# Shaping a minibinder against oligoribonuclease

A binder at this site has to reconcile opposite chemistries: a cluster of acidic side chains, a stretch rich in lysine and arginine, and several aromatic rings. Covering charged groups strips away their water, a cost that well-placed polar partners must repay.

The target was oligoribonuclease, mitochondrial-like isoform X3, from Protostomia, possibly a single domain of it.

Target sequence: MKDKILQEDIKTKPSSRLVWIDLEMTGLDVDKERIIEIACVVTEEDLTVVDKCPSIIIHQDDELLNQMSDWCVEHHGESGLTNAVKQSKITTEEAEQMVLEFLLKHTTPGTCPLAGNSVGMDKRFIDKYMPRLSQHLHYRIVDVSTVKELCRRWYPEAFNMAPKKKLSHRALDDILESLDELKYYQSVIFK

Starting 90-residue minibinder: GVEELYRAAEELIAYMKSQRDDDVDSYGFIIEHNMAKMTNPIEIAKMILEFLYKAMKKTEDPEIRKTLEKYFKIFRKILKEEEAKAAANQ

Backbone model:
Amino acid sequence: MKDKILQEDIKTKPSSRLVWIDLEMTGLDVDKERIIEIACVVTEEDLTVVDKCPSIIIHQDDELLNQMSDWCVEHHGESGLTNAVKQSKITTEEAEQMVLEFLLKHTTPGTCPLAGNSVGMDKRFIDKYMPRLSQHLHYRIVDVSTVKELCRRWYPEAFNMAPKKKLSHRALDDILESLDELKYYQSVIFK
Amino acid sequence: GVEELYRAAEELIAYMKSQRDDDVDSYGFIIEHNMAKMTNPIEIAKMILEFLYKAMKKTEDPEIRKTLEKYFKIFRKILKEEEAKAAANQ
């Protein structure tokens, strides 16, 4: 309650939980593009969902939105995301803070890997534009695409039987689909 | 037209399924699977554009991305034409 000196916690427990993040961006050039939506899910190590952060739509200026490539303009316009971005009052820093407050309820700082599907580009954007979120995550990642590549090579029959991807327009749905995909691989190749 | 939609989709599916990029390959099979269950050309074009977006977002191969962008433009044009036909028939 009082304004005390912030006590640093130099001892952190290992965490078995995973932090799933998916982003929508204005494009793929990390230096000039920006994050426009972030979704986050925390799971146990057995992939049971602990909690979901509601998708957060991040405001970006019209100048930036008008410079998107044709395929981003079409997709984000069709999904309604461009209009939602224009209407949002949430800045990138505010969205970062909201995700951090969510993660602090469920994870110990620095201990949980980032999880996702082909998550490398998402990680580059987080490292640049959400550095406090980046510091909260462990440096290792869990990328479902890596497990998929091994499954295709070592277990082609199981790979061919994998659940089909659904039509999805938004980041939270993509996270849940990636989670279901990893659960499938857990059940068929990691027994 | 509808004939152009199916012809372009067969070309796209064959291209994507031939790639060694596993996400692109997978999306080709999914487009093929979904088309077999669909009849509305507007919905088919929208479905194809969605999976083209996902593939372009995931691939880091610039040649593949360039080819997918070409197909994106083709299906966007087809979608606009089919939407215009539907509006005119109201």

No binding measurements enter this account; every structure and outcome was computed. Each variant was made from, and compared with, the best design up to that point, called the template.

## M56H

M56H was predicted to have a neutral influence on binding. In binder helix 3, Met56 rested against target Trp71. Histidine kept that contact, and binder Leu52 also reached the ring, with no net benefit. The template kept methionine.

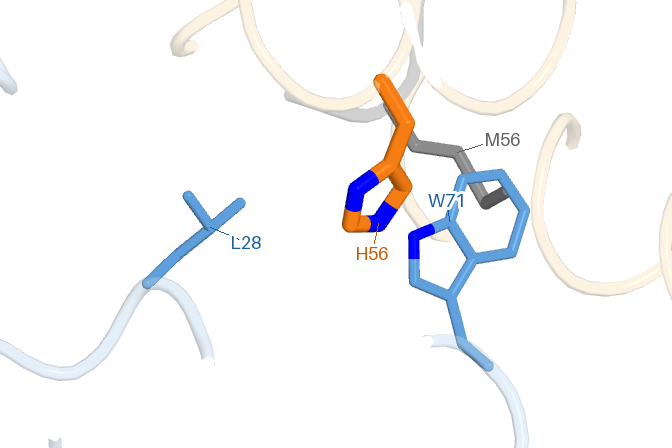
M56H, with the old side chain in gray, the new one in orange, and target Leu28 and Trp71 in blue. Only one of the repeated predictions is pictured each time, with dashes for its possible hydrogen bonds; the text goes by what most predictions agree on, which may be fewer bonds.

## S26P

S26P was computed to be unfavorable for binding. Ser26, in binder helix 2, only grazed target Lys148, and the proline variant could not be placed reliably. Proline lacks the backbone amide hydrogen that a helix uses, so it may have distorted this segment. Serine stayed.

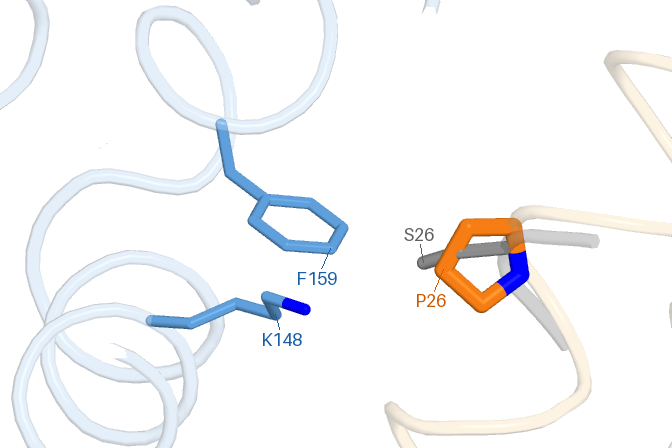
S26P beside target Lys148 and Phe159.

## Y53T

Relative to the template, Y53T made a poorer predicted binder. Tyr53, in binder helix 3, hydrogen-bonded to target Glu24 and nestled against target Trp71, His75 and His76. No dependable arrangement emerged with threonine, which is probably too short to serve both roles. Tyrosine was retained.

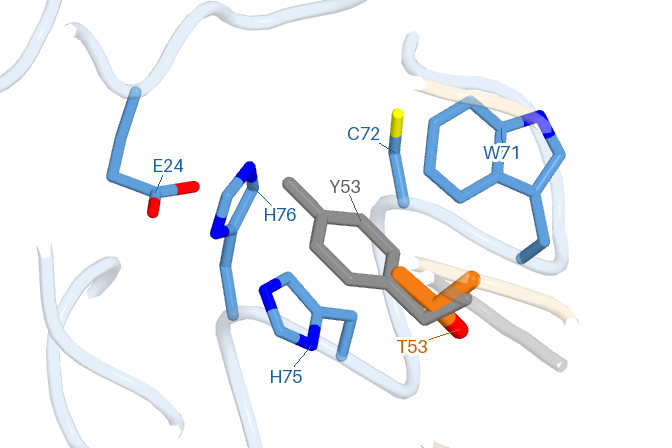
Y53T among target Glu24, Trp71, His75 and His76.

## R76Y

R76Y was expected to leave binding about as it was. It removed the charge with which Arg76, in binder helix 4, formed a salt bridge to target Glu74. The variant's placement was uncertain, so contacts could not explain the tolerance. The template stood.

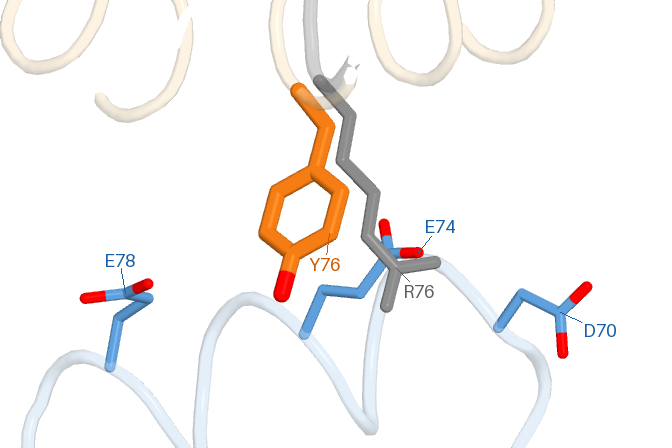
R76Y near target Asp70, Glu74 and Glu78.

## K57Y

K57Y disfavored binding in the model. From binder helix 3, Lys57 formed salt bridges with target Asp22 and Glu24 and a hydrogen bond to the backbone of target Leu23. Tyrosine gave no trustworthy geometry; a bulky neutral ring presumably suited this acidic pocket less than a flexible cation. Lysine remained.

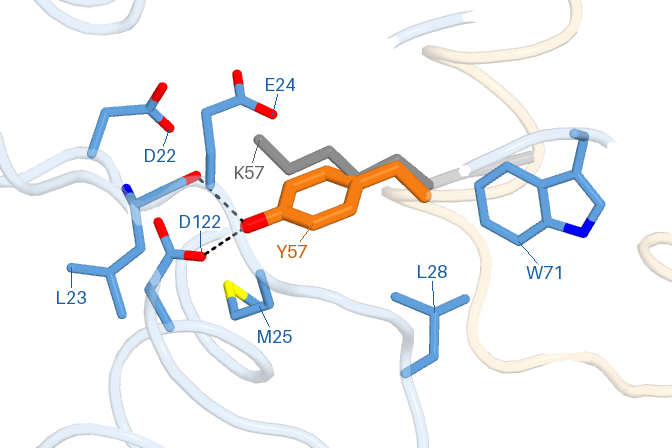
K57Y with target Asp22, Leu23, Glu24 and their neighbors.

## D22A/E50R

D22A/E50R was predicted to be highly favorable for binding. In binder helix 2, Asp22 had lain against target Lys148 and Glu149, close to the latter's like charge. Alanine kept both neighbors, added target Arg152 and hydrogen-bonded through its backbone to Glu149. Nearby, the backbone of binder Gln19 engaged target Arg152, binder Arg20 no longer held its charge near that arginine, and binder Asp23 switched its hydrogen bond from target Ser118 to Ser145.

In binder helix 3, Arg50 preserved the glutamate's contacts with target Leu167 and His169 but lost the hydrogen bond to target His75. Relief of repulsion around binder position 22 is a plausible explanation, although neither replacement was tested alone. Both entered the template.

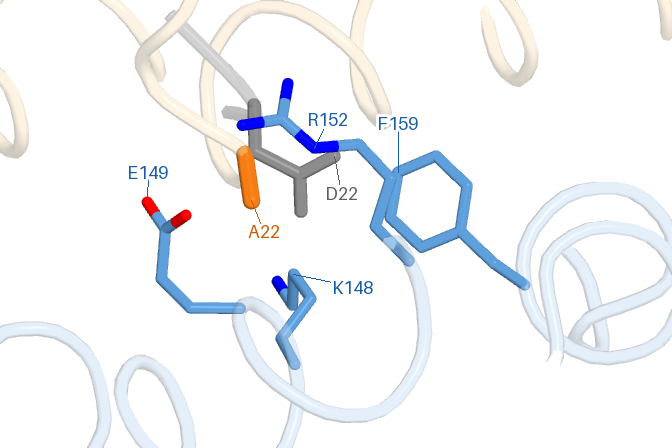
D22A against target Lys148, Glu149, Arg152 and Phe159.

## D21E

D21E gave a roughly equivalent predicted binder. Asp21, in the binder loop before helix 2, sat near the like charge of target Glu149. Glutamate preserved the acidic character while only brushing target Glu149 and Arg152. It was not adopted.

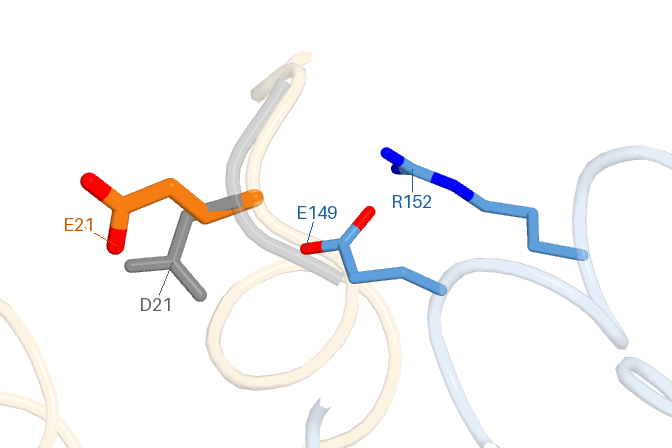
D21E near target Glu149 and Arg152.

## D21Y

D21Y was expected to weaken binding. Tyrosine removed the repulsion with target Glu149 but scarcely touched it. Binder Asp23, Asp25 and Phe29 lost their respective contacts with target Ser145, Phe159 and Asn160, although binder Phe72 gained one with target Asp70. The aspartate, which stayed, may have helped position helix 2.

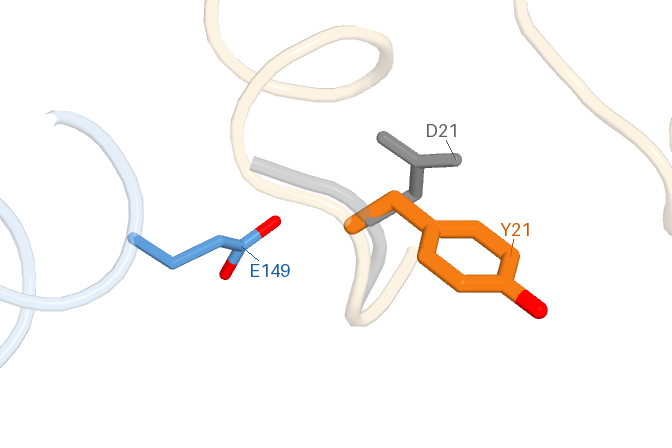
D21Y beside target Glu149.

## A22Y

A22Y strongly disfavored predicted binding. Tyrosine lay against target Ser145, Lys148 and Glu149, but gave up alanine's backbone hydrogen bond to Glu149 and its contact with target Arg152. The backbones of binder Gln19 and Arg20 also released Arg152. New contacts, from binder Asp23 to target Ser118 and binder Lys57 to target Met25, did not compensate. The ring probably pushed the loop away, and alanine was kept.

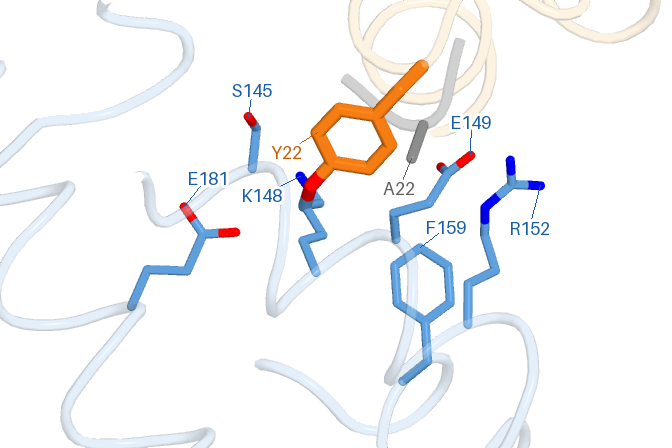
A22Y amid target Ser145, Lys148, Glu149 and Arg152.

## D23N/K73R

D23N/K73R was computed to be neutral for binding. In binder helix 2, Asp23 had a salt bridge to target Lys148 and a hydrogen bond to target Ser145; asparagine instead hydrogen-bonded to target Asn117, Ser118 and Lys148. In binder helix 4, Arg73 paired with target Asp70, where lysine had no lasting partner. Gains and losses may have canceled, and neither replacement was kept.

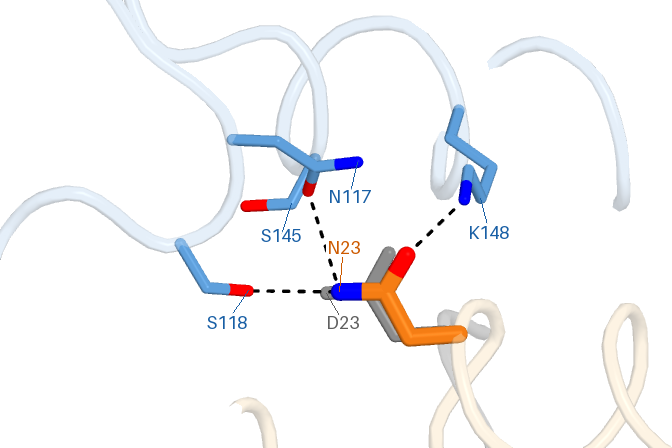
D23N among target Asn117, Ser118, Ser145 and Lys148.

## D21A

Relative to the template, D21A made a far poorer predicted binder. Alanine escaped the repulsion with target Glu149 but found no stable contact. The backbones of binder Gln19 and Arg20 lost target Arg152, and binder Ala22 lost target Lys148. Since glutamate was tolerated and tyrosine was not, an acidic side chain may support this loop's shape. Aspartate remained.

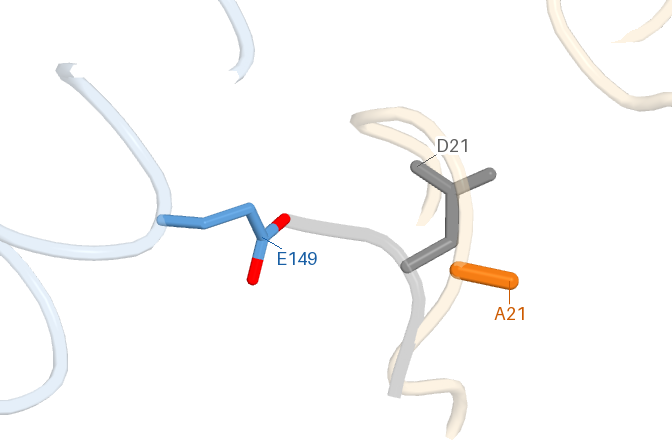
D21A near target Glu149.

## F29Q

F29Q was expected to improve binding. Phe29, in binder helix 2, had leaned on target Phe159 and Asn160. Glutamine hydrogen-bonded to Asn160 and lay along target Lys164, while binder Lys54 lost its hydrogen bond to target Ser168. An amide seemingly suited this partly polar patch better than a phenyl ring. F29Q joined the template.

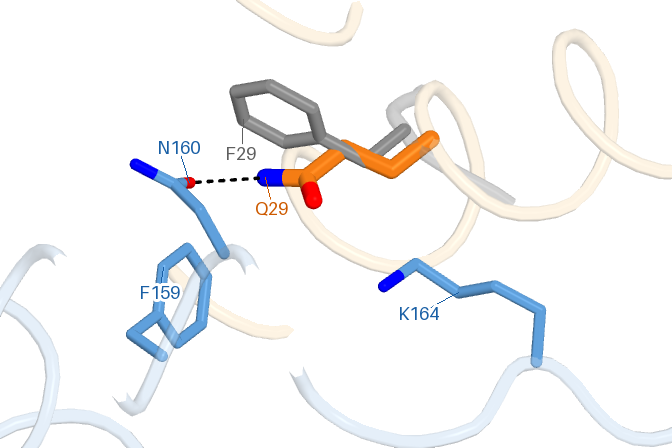
F29Q beside target Phe159, Asn160 and Lys164.

## A22Y/R76N

A22Y/R76N strongly disfavored binding in the model. With binder Tyr22, contacts with target Arg152 and Phe159 disappeared, as did the binder's backbone hydrogen bonds to target Glu149 and Arg152. Binder Asn76 still touched target Glu74 but lacked arginine's salt bridge, which in this template went to target Asp70. A22Y alone had done similar damage, making it the likelier cause. Both were discarded.

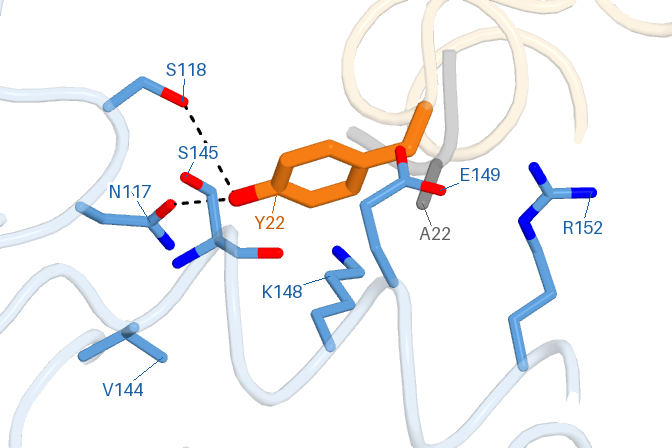
A22Y with target Lys148, Glu149, Arg152 and surrounding residues.

## A22K/I30Q

A22K/I30Q was predicted to be highly unfavorable for binding. In binder helix 2, Ala22 had fitted among target Lys148, Glu149, Arg152 and Phe159, and Ile30 had touched target Lys164. The variant had no reliable placement. A long cation may have crowded alanine's partly basic niche, but the two effects could not be separated. The template was unchanged.

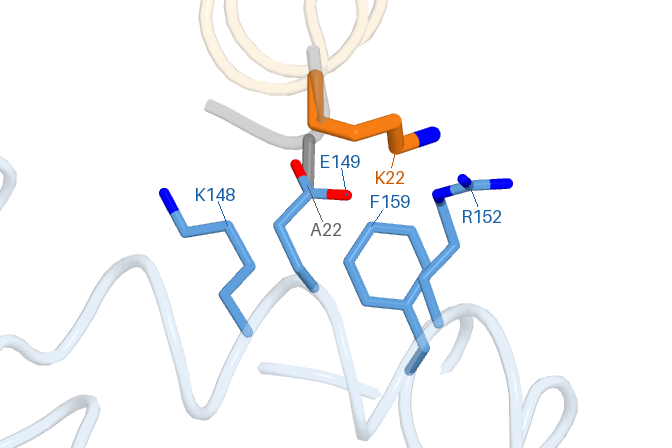
A22K among target Lys148, Glu149, Arg152 and Phe159.

## R76E

R76E gave a predicted binder about equal to the template. The charge reversal removed the salt bridge to target Asp70 and put binder Glu76 near the like charge of target Glu74. Together with R76Y, this suggested that ion pairs here contributed little. Arginine stayed.

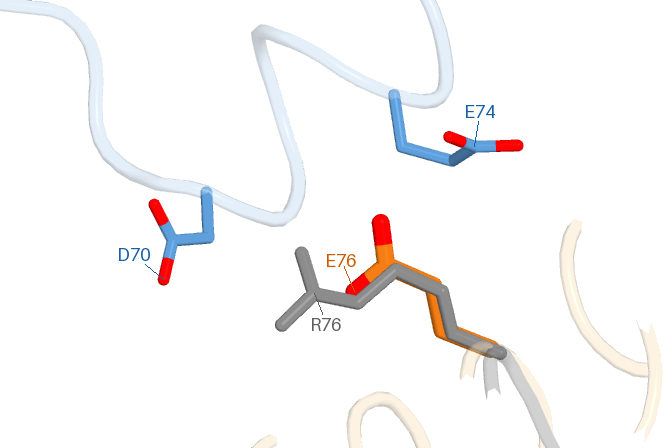
R76E near target Asp70 and Glu74.

## D25W/Y53L

D25W/Y53L was expected to weaken binding greatly. In binder helix 2, Trp25 touched target Arg152 and Phe159 but could not reproduce aspartate's salt bridge to Arg152. Binder Leu53 kept target Trp71 and His75 while losing His76 and the hydrogen bond to Glu24, and binder Ile30 left target Lys164. The earlier Y53T result cast suspicion on losing tyrosine, without isolating its share here. Neither replacement was retained.

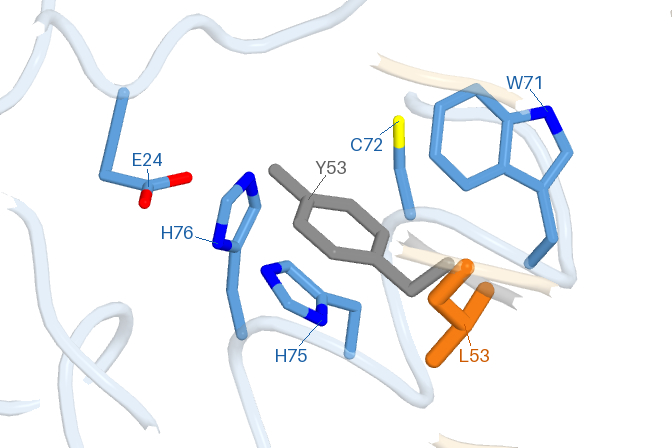
Y53L among target Glu24, Trp71, His75 and His76.

## D25Y/N34D

D25Y/N34D had a neutral influence on computed binding. Binder Tyr25 traded the salt bridge with target Arg152 for packing against it, and still touched target Phe159. Farther along binder helix 2, Asn34 had skimmed target Lys165 and Lys166, whereas aspartate made no persistent contact. The salt bridge appeared dispensable, at least in this pairing. The template stood.

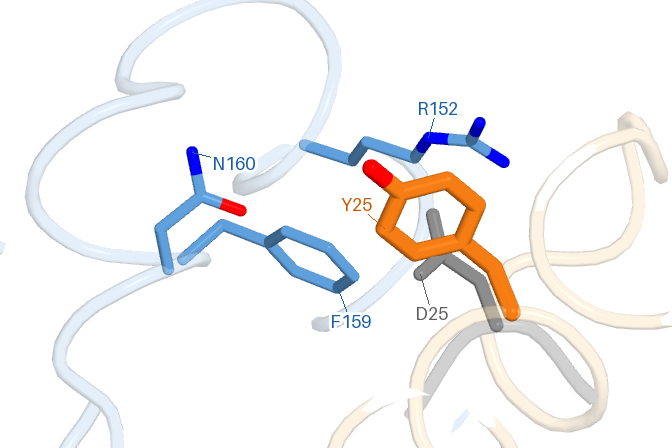
D25Y beside target Arg152, Phe159 and Asn160.

## I30S

I30S was predicted to be favorable for binding. Binder Ile30 had rested on target Lys164; serine instead met target Lys165 and hydrogen-bonded to its backbone. Binder Ser26 gained a hydrogen bond to target Lys148, and binder Phe51 reached target Lys165. A small hydroxyl-bearing side chain may have let helix 2 settle against this target loop. I30S was carried forward.

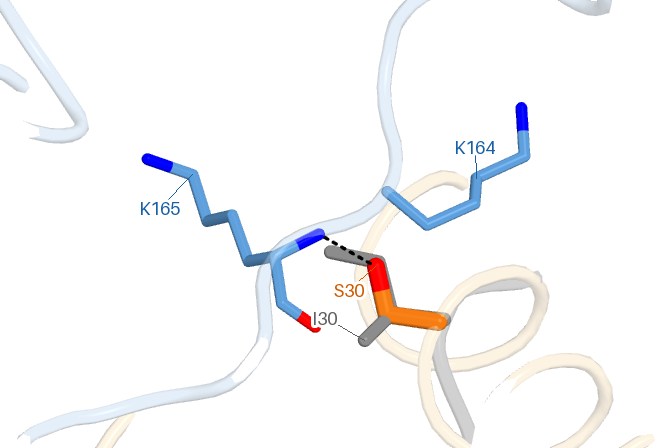
I30S against target Lys164 and Lys165.

## The resulting design

The best design overall carried D22A/F29Q/I30S/E50R. It was predicted to bind far better than the start, with a confidently modeled interface.

Final sequence: GVEELYRAAEELIAYMKSQRDADVDSYGQSIEHNMAKMTNPIEIAKMILRFLYKAMKKTEDPEIRKTLEKYFKIFRKILKEEEAKAAANQ

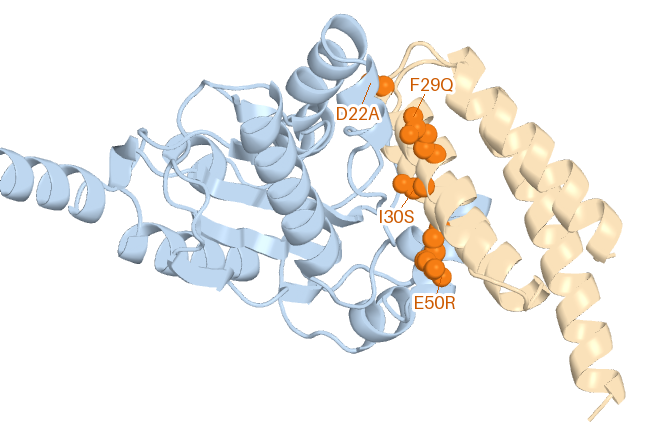
The final complex, with the target in pale blue, the binder in pale orange and side chains that differ from the start as orange spheres.

## What this target wants from a binder

On binder helix 3, the predictions favored Tyr53, whose ring and hydroxyl could serve target Trp71, His75, His76 and Glu24, and the cation of Lys57, facing target Asp22 and Glu24. Binder Arg50 had no steady contact in the final complex, so its own value remained uncertain.

On binder helix 2, they favored a small, uncharged residue at position 22, preceded by an acidic loop residue at 21, an arrangement that appeared to let the backbone engage target Glu149 and Arg152. They also preferred polar side chains farther along: binder Gln29 for target Asn160 and Lys164, and binder Ser30 for the backbone of target Lys165.

Binder position 76 tolerated varied chemistry, and position 56 accepted histidine. The predictions argued against bulk at binder position 22, loss of the acid at 21, proline at 26, and giving up Tyr53 or Lys57.